User: How does an antibody grip a site where nonpolar side chains lie among charged ones, so that covering the former risks stripping water from the latter? The target is a DUF2249 domain-containing protein from Verrucomicrobiota.

Target sequence: MIEHGFTIDVRGLEPPQPMVRILEKLASMPKGSVLKAHTDRRPVHLLDILNMRGFTATTEEQPDGSFITTIRC

Starting antibody Fv: VH: QVQLQQSGPELVRPGASVKMSCKASGYTRTSQVIHWVKQRPGQALEWIGMIIPVIEEATLNQKFRGKATLNVDKSSNTAYMQLSSLTSEDSAVYYCARFGDKAHYWGQGTTLTVSS VL: DIQMTQSPASLSASVGETVTITCRASENIRNWLTWYQQKQGKSPQLLVYNAKKLAEGVPSRFSGSGSGTQFSLKINSLQPEDFGGYFCQHRFDLPLTFGGGTKLEVK

Advisor: It has to balance shape against polarity. All structures and binding outcomes here are computed, and none has been tested by experiment. Binder residues are marked VH or VL and numbered sequentially along each chain, without an antibody numbering scheme.

User: What would you expect VH valine 33 to leucine to do to binding?

Advisor: Probably weaken it greatly. VH Val33, in CDR-H1, rests against target Val20, and with leucine the model finds no reliable binding arrangement. The longer side chain may not fit.

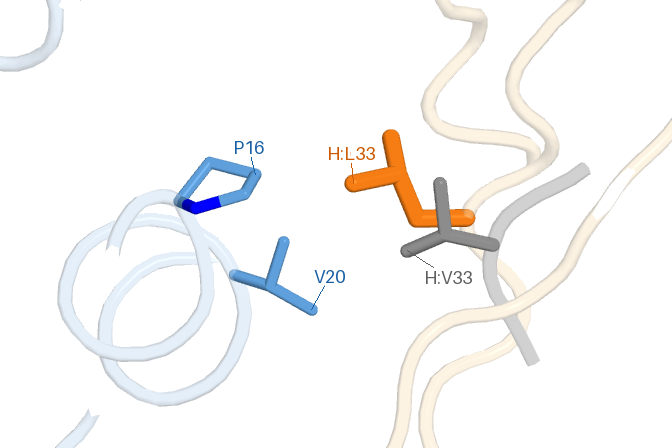
VH valine 33 to leucine near target Pro16 and Val20, with the old side chain gray, the new one orange and target residues blue. In every panel, a dashed line is a polar contact in that particular model; the text counts only contacts that most of the models share.

User: Weaker or stronger: the design with VL aspartate 93 to phenylalanine?

Advisor: Weaker, by prediction. VL Asp93, in CDR-L3, hydrogen-bonds to target His45. A phenyl ring cannot supply that bond, and the binder's placement becomes uncertain.

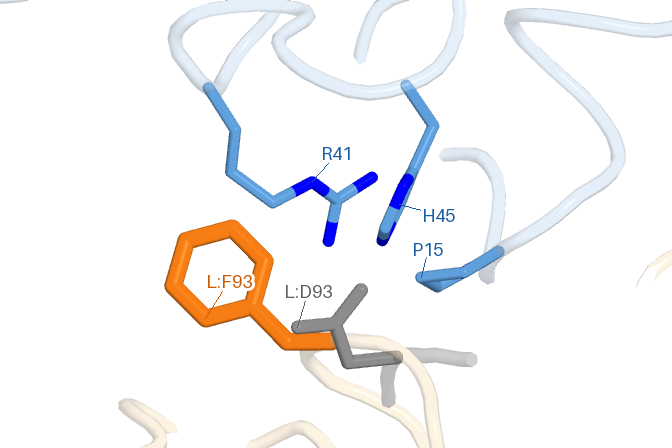
VL aspartate 93 to phenylalanine, with target Pro15, Arg41 and His45.

User: Report the expected outcome of VL aspartate 93 to arginine relative to the running best.

Advisor: Likely impaired, with no dependable complex to inspect. Arginine replaces the partner of target His45 with a long cation, which target Arg41 may repel.

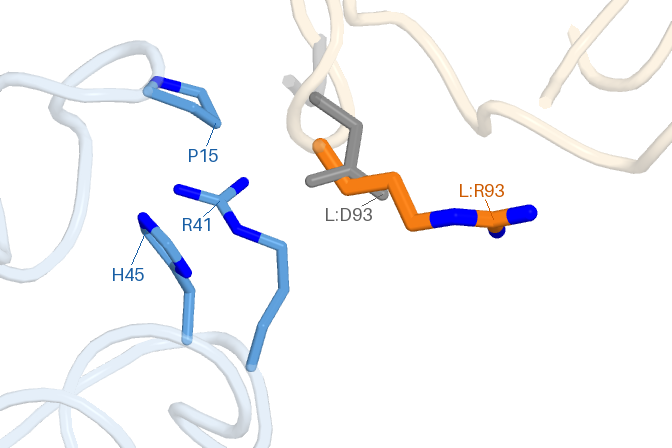
VL aspartate 93 to arginine, with target Pro15, Arg41 and His45.

User: Could VH isoleucine 52 to aspartate give a tighter hold?

Advisor: No, a much looser hold is predicted. VH Ile52, in CDR-H2, covers target Val20, whereas the mutant docks unconvincingly. A charge against that nonpolar surface is probably costly.

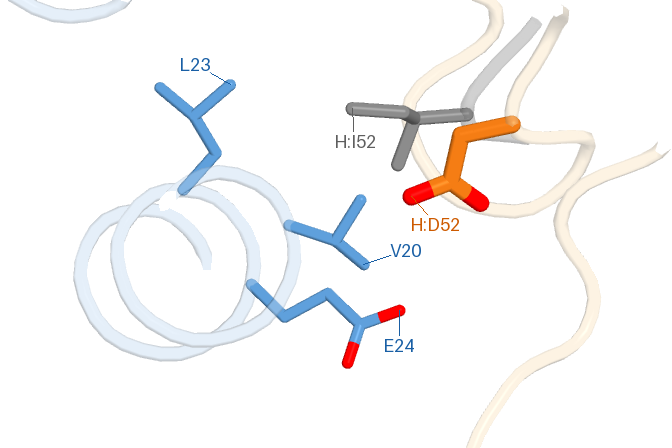
VH isoleucine 52 to aspartate, with target Val20, Leu23 and Glu24.

User: Categorise VL arginine 91 to histidine: affinity-enhancing, affinity-reducing or affinity-neutral.

Advisor: Affinity-reducing, as modelled. VL Arg91, in CDR-L3, lies against target Glu14 and forms a salt bridge with it. The shorter, mostly neutral histidine may not reach, though its structure is too uncertain to tell.

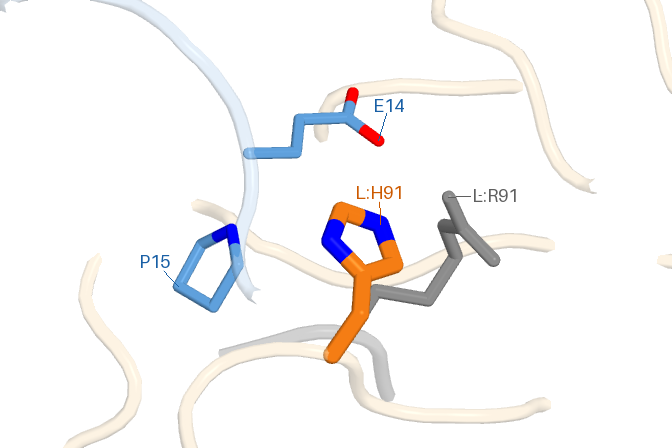
VL arginine 91 to histidine, with target Glu14 and Pro15.

User: What should VH valine 54 to threonine do to binding, if anything?

Advisor: It is expected to strengthen it. VH Val54, in CDR-H2, only grazes target Glu24 and Ala27, while the similarly sized threonine hydrogen-bonds to that glutamate, a plausible source of the gain. VH Ile55 also meets target Glu24 but loses a backbone hydrogen bond with target Arg53, and VL Leu94 gains one with target His45. This design becomes the running best.

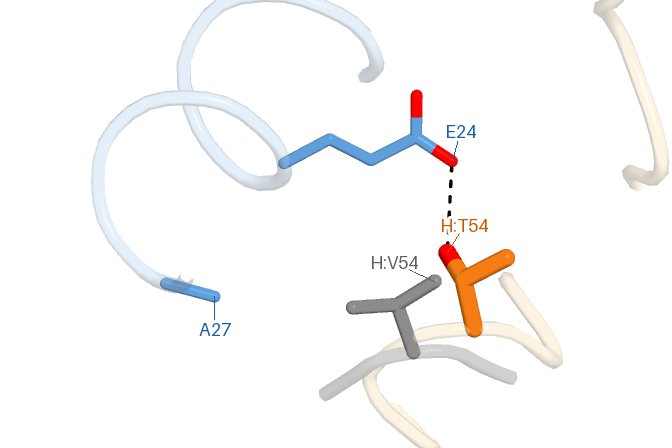
VH valine 54 to threonine, with target Glu24 and Ala27.

User: Weaker or stronger with VH isoleucine 55 to leucine added?

Advisor: Weaker, in the prediction. VH Ile55 touches target Leu23 and Glu24, and leucine keeps only the first. Among other shifts, VH Val33 trades target Val20 for Pro16, suggesting that altered branching disturbs the wider fit.

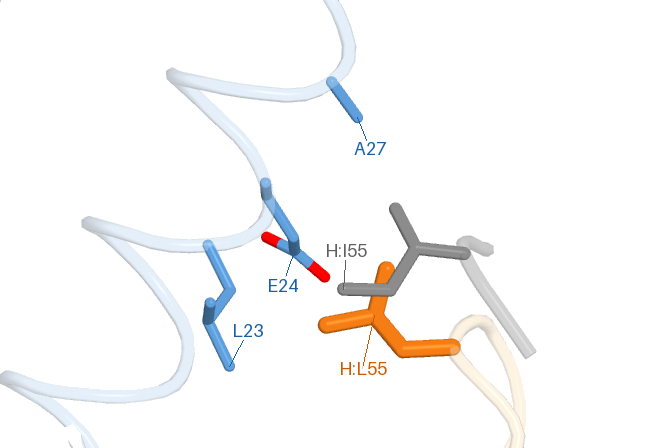
VH isoleucine 55 to leucine, with target Leu23, Glu24 and Ala27.

User: How should VH serine 31 to asparagine compare with the running best?

Advisor: Likely comparable. VH Ser31, in CDR-H1, hydrogen-bonds to target Gln17, while asparagine merely brushes target Val20 and Glu24. That bond seems dispensable, but without a gain, serine stays.

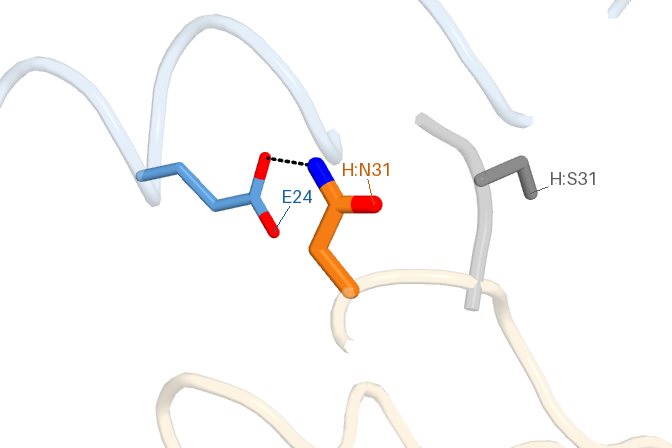
VH serine 31 to asparagine near target Glu24, with the old binder overlaid on the new pose.

User: Could VL phenylalanine 92 to tryptophan tighten the hold?

Advisor: No, the modelled hold loosens. Both rings lean on target Arg41, but the backbone hydrogen bond to it disappears, as do the contacts of VH Ile55 with target Glu24 and VL Trp32 with target Pro15. A new salt bridge from VL Asp93 to target Arg41 apparently cannot compensate.

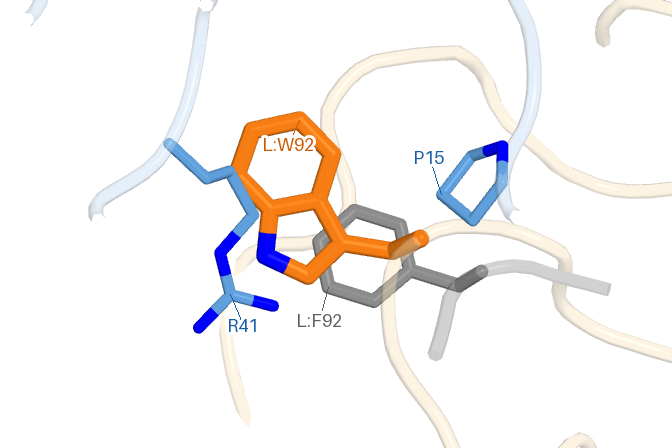
VL phenylalanine 92 to tryptophan, with target Pro15 and Arg41.

User: Categorise the affinity effect of VH valine 33 to histidine.

Advisor: Predicted to be strongly affinity-reducing. No trustworthy complex emerges. A polar ring is probably a poor substitute for compact valine against target Val20.

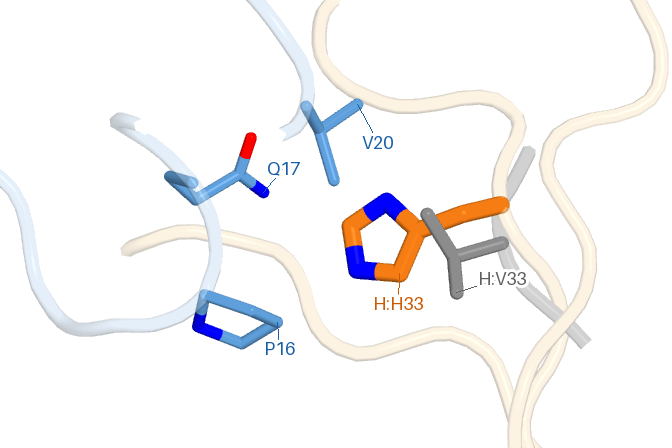
VH valine 33 to histidine, with target Pro16, Gln17 and Val20.

User: What would you expect from VL aspartate 93 to serine?

Advisor: Probably weaker binding. Serine loses the hydrogen bond to target His45 and only skims target Pro15 and Arg41. With phenylalanine and arginine also falling short, aspartate's charge and reach both may matter.

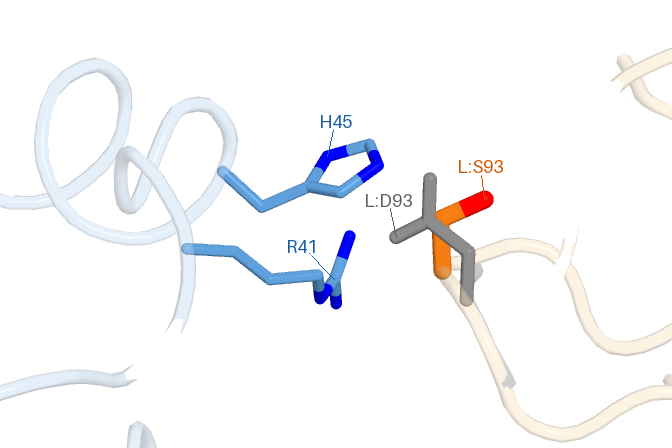
VL aspartate 93 to serine, with target Arg41 and His45.

User: Weaker or stronger: VH isoleucine 52 to serine?

Advisor: Much weaker, as computed. In the running best, VH Ile52 contacts target Val20 and Glu24; with serine, the docking is unresolved. Since neutral serine suffers as aspartate does, lost nonpolar bulk is the likely common cause.

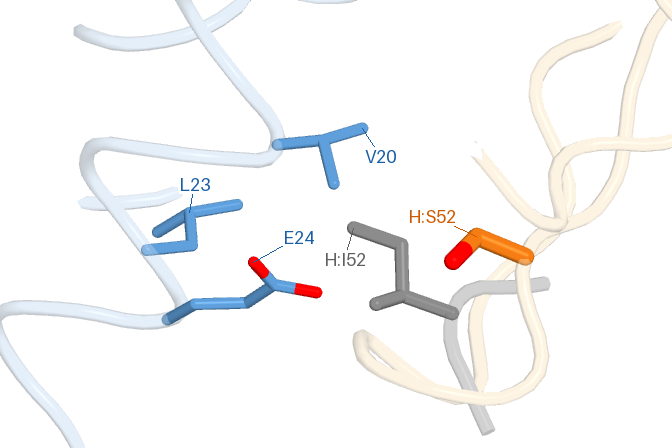
VH isoleucine 52 to serine, with target Val20, Leu23 and Glu24.

User: Report the expected outcome of VH valine 33 to methionine.

Advisor: Likely far below the running best. Even this flexible side chain yields no credible arrangement. Leucine, histidine and methionine are all larger than valine, suggesting little room beside target Val20.

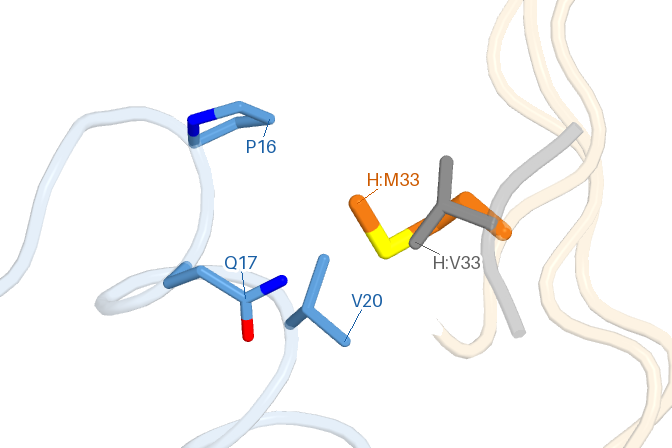
VH valine 33 to methionine, with target Pro16, Gln17 and Val20.

User: Could VL leucine 94 to phenylalanine give a tighter hold?

Advisor: Yes, a much tighter one is predicted. VL Leu94, in CDR-L3, touches target His45 and makes a backbone hydrogen bond with it. Phenylalanine gives up the bond but spans target Pro16, Met19 and His45, probably burying more nonpolar surface. VH Asp101 now meets target Glu14, which loses its salt bridge with VL Arg91. The mutation joins VH Thr54 in the running best.

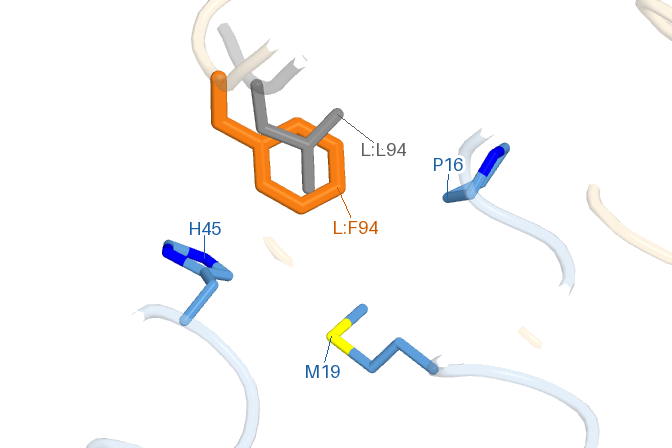
VL leucine 94 to phenylalanine, with target Pro16, Met19 and His45.

User: Categorise the affinity effect of VL phenylalanine 92 to tyrosine.

Advisor: Affinity-enhancing in the model, so it is carried forward too. Tyrosine keeps the same packing and backbone hydrogen bond with target Arg41, and the contacts do not explain what its hydroxyl adds.

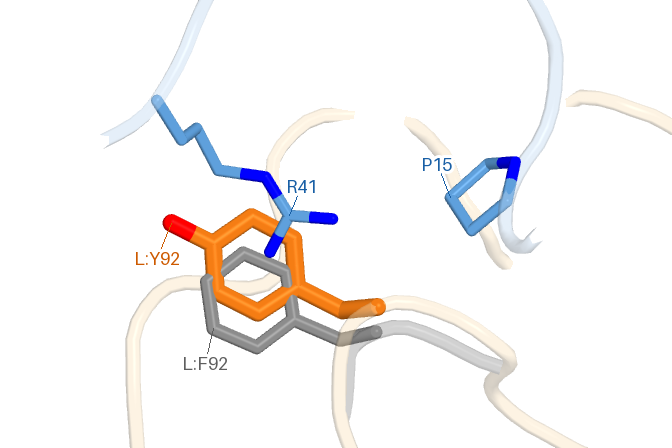
VL phenylalanine 92 to tyrosine, with target Pro15 and Arg41.

User: What would you expect VH glycine 100 to glutamate to do to binding?

Advisor: Probably weaken it. Either residue at this CDR-H3 position scarcely reaches target Glu14, and VL Arg91 regains its salt bridge there. The contacts leave the loss unexplained, though repulsion between the glutamates is possible.

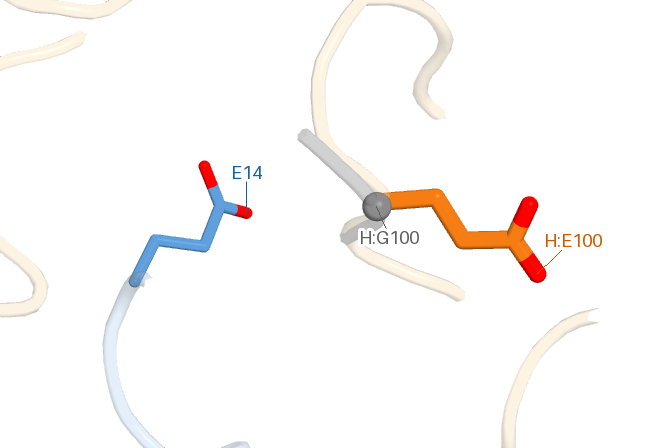
VH glycine 100 to glutamate, with target Glu14.

User: Weaker or stronger: VH serine 31 to valine?

Advisor: Far weaker, by prediction. VH Ser31 now lightly touches target Gln17, Val20 and Glu24, while valine makes no lasting contact. VH Asp101 parts from target Glu14 and VL Arg30 from target Arg41, although the VL Arg91 salt bridge returns. Asparagine's earlier tolerance suggests that this position prefers polarity.

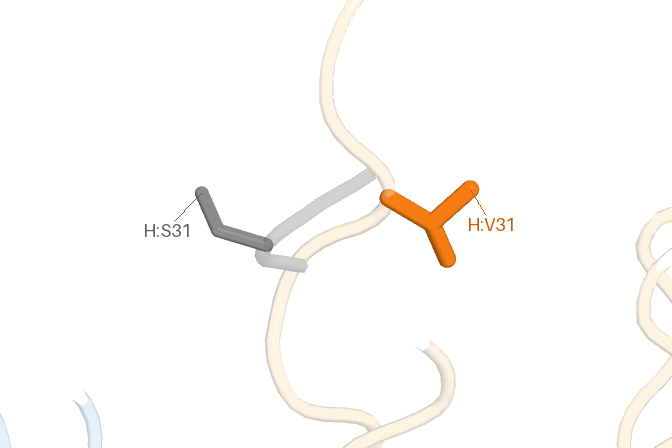
VH serine 31 to valine, with the old binder overlaid on the new pose.

User: How should VH glutamine 32 to arginine compare with the running best?

Advisor: Binding is expected to be impaired. Neither residue at this CDR-H1 position consistently touches the target, so the contacts offer no explanation.

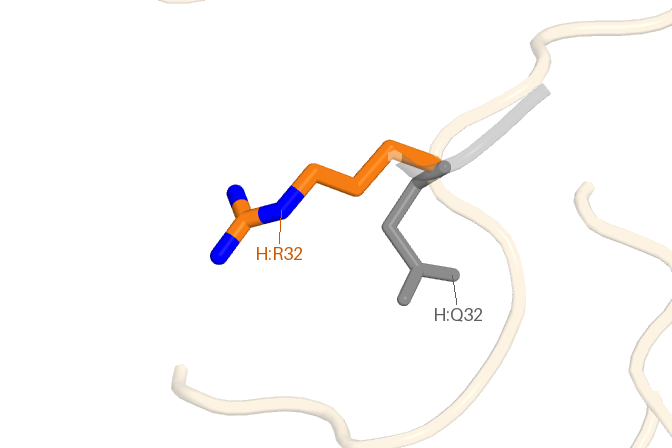
VH glutamine 32 to arginine in close-up.

User: Which design is best overall?

Advisor: The one combining VH valine 54 to threonine, VL leucine 94 to phenylalanine and VL phenylalanine 92 to tyrosine. It is predicted to bind far better than the start, with a confidently modelled interface.

Final sequence: VH: QVQLQQSGPELVRPGASVKMSCKASGYTRTSQVIHWVKQRPGQALEWIGMIIPTIEEATLNQKFRGKATLNVDKSSNTAYMQLSSLTSEDSAVYYCARFGDKAHYWGQGTTLTVSS VL: DIQMTQSPASLSASVGETVTITCRASENIRNWLTWYQQKQGKSPQLLVYNAKKLAEGVPSRFSGSGSGTQFSLKINSLQPEDFGGYFCQHRYDFPLTFGGGTKLEVK

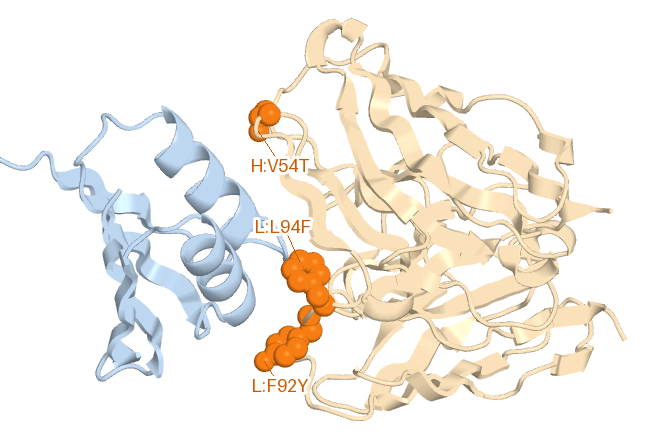
The final complex, with the target pale blue, the binder pale orange and side chains differing from the start as orange spheres.

User: What does this target want from a binder?

Advisor: The predictions favor closely fitted nonpolar contacts: compact VH Val33 and bulkier VH Ile52 on target Val20, VH Ile55 on target Leu23, and aromatic VL Phe94 across target Pro16, Met19 and His45. Around these, they favor the hydroxyl of VH Thr54 for target Glu24 and the ring of VL Tyr92 against target Arg41.

VL Arg91 and VL Asp93 outperform the replacements tried, although their original bonds to target Glu14 and His45 are absent from the final model. VH Met50 covers target Pro16 and VH Glu57 pairs with target Arg53, but neither is tested by mutation.

The predictions argue against enlarging VH 33, putting small polar residues at VH 52 or changing the branching at VH 55. They also disfavor tryptophan at VL 92 and, despite little direct contact, valine at VH 31, arginine at VH 32 and glutamate at VH 100.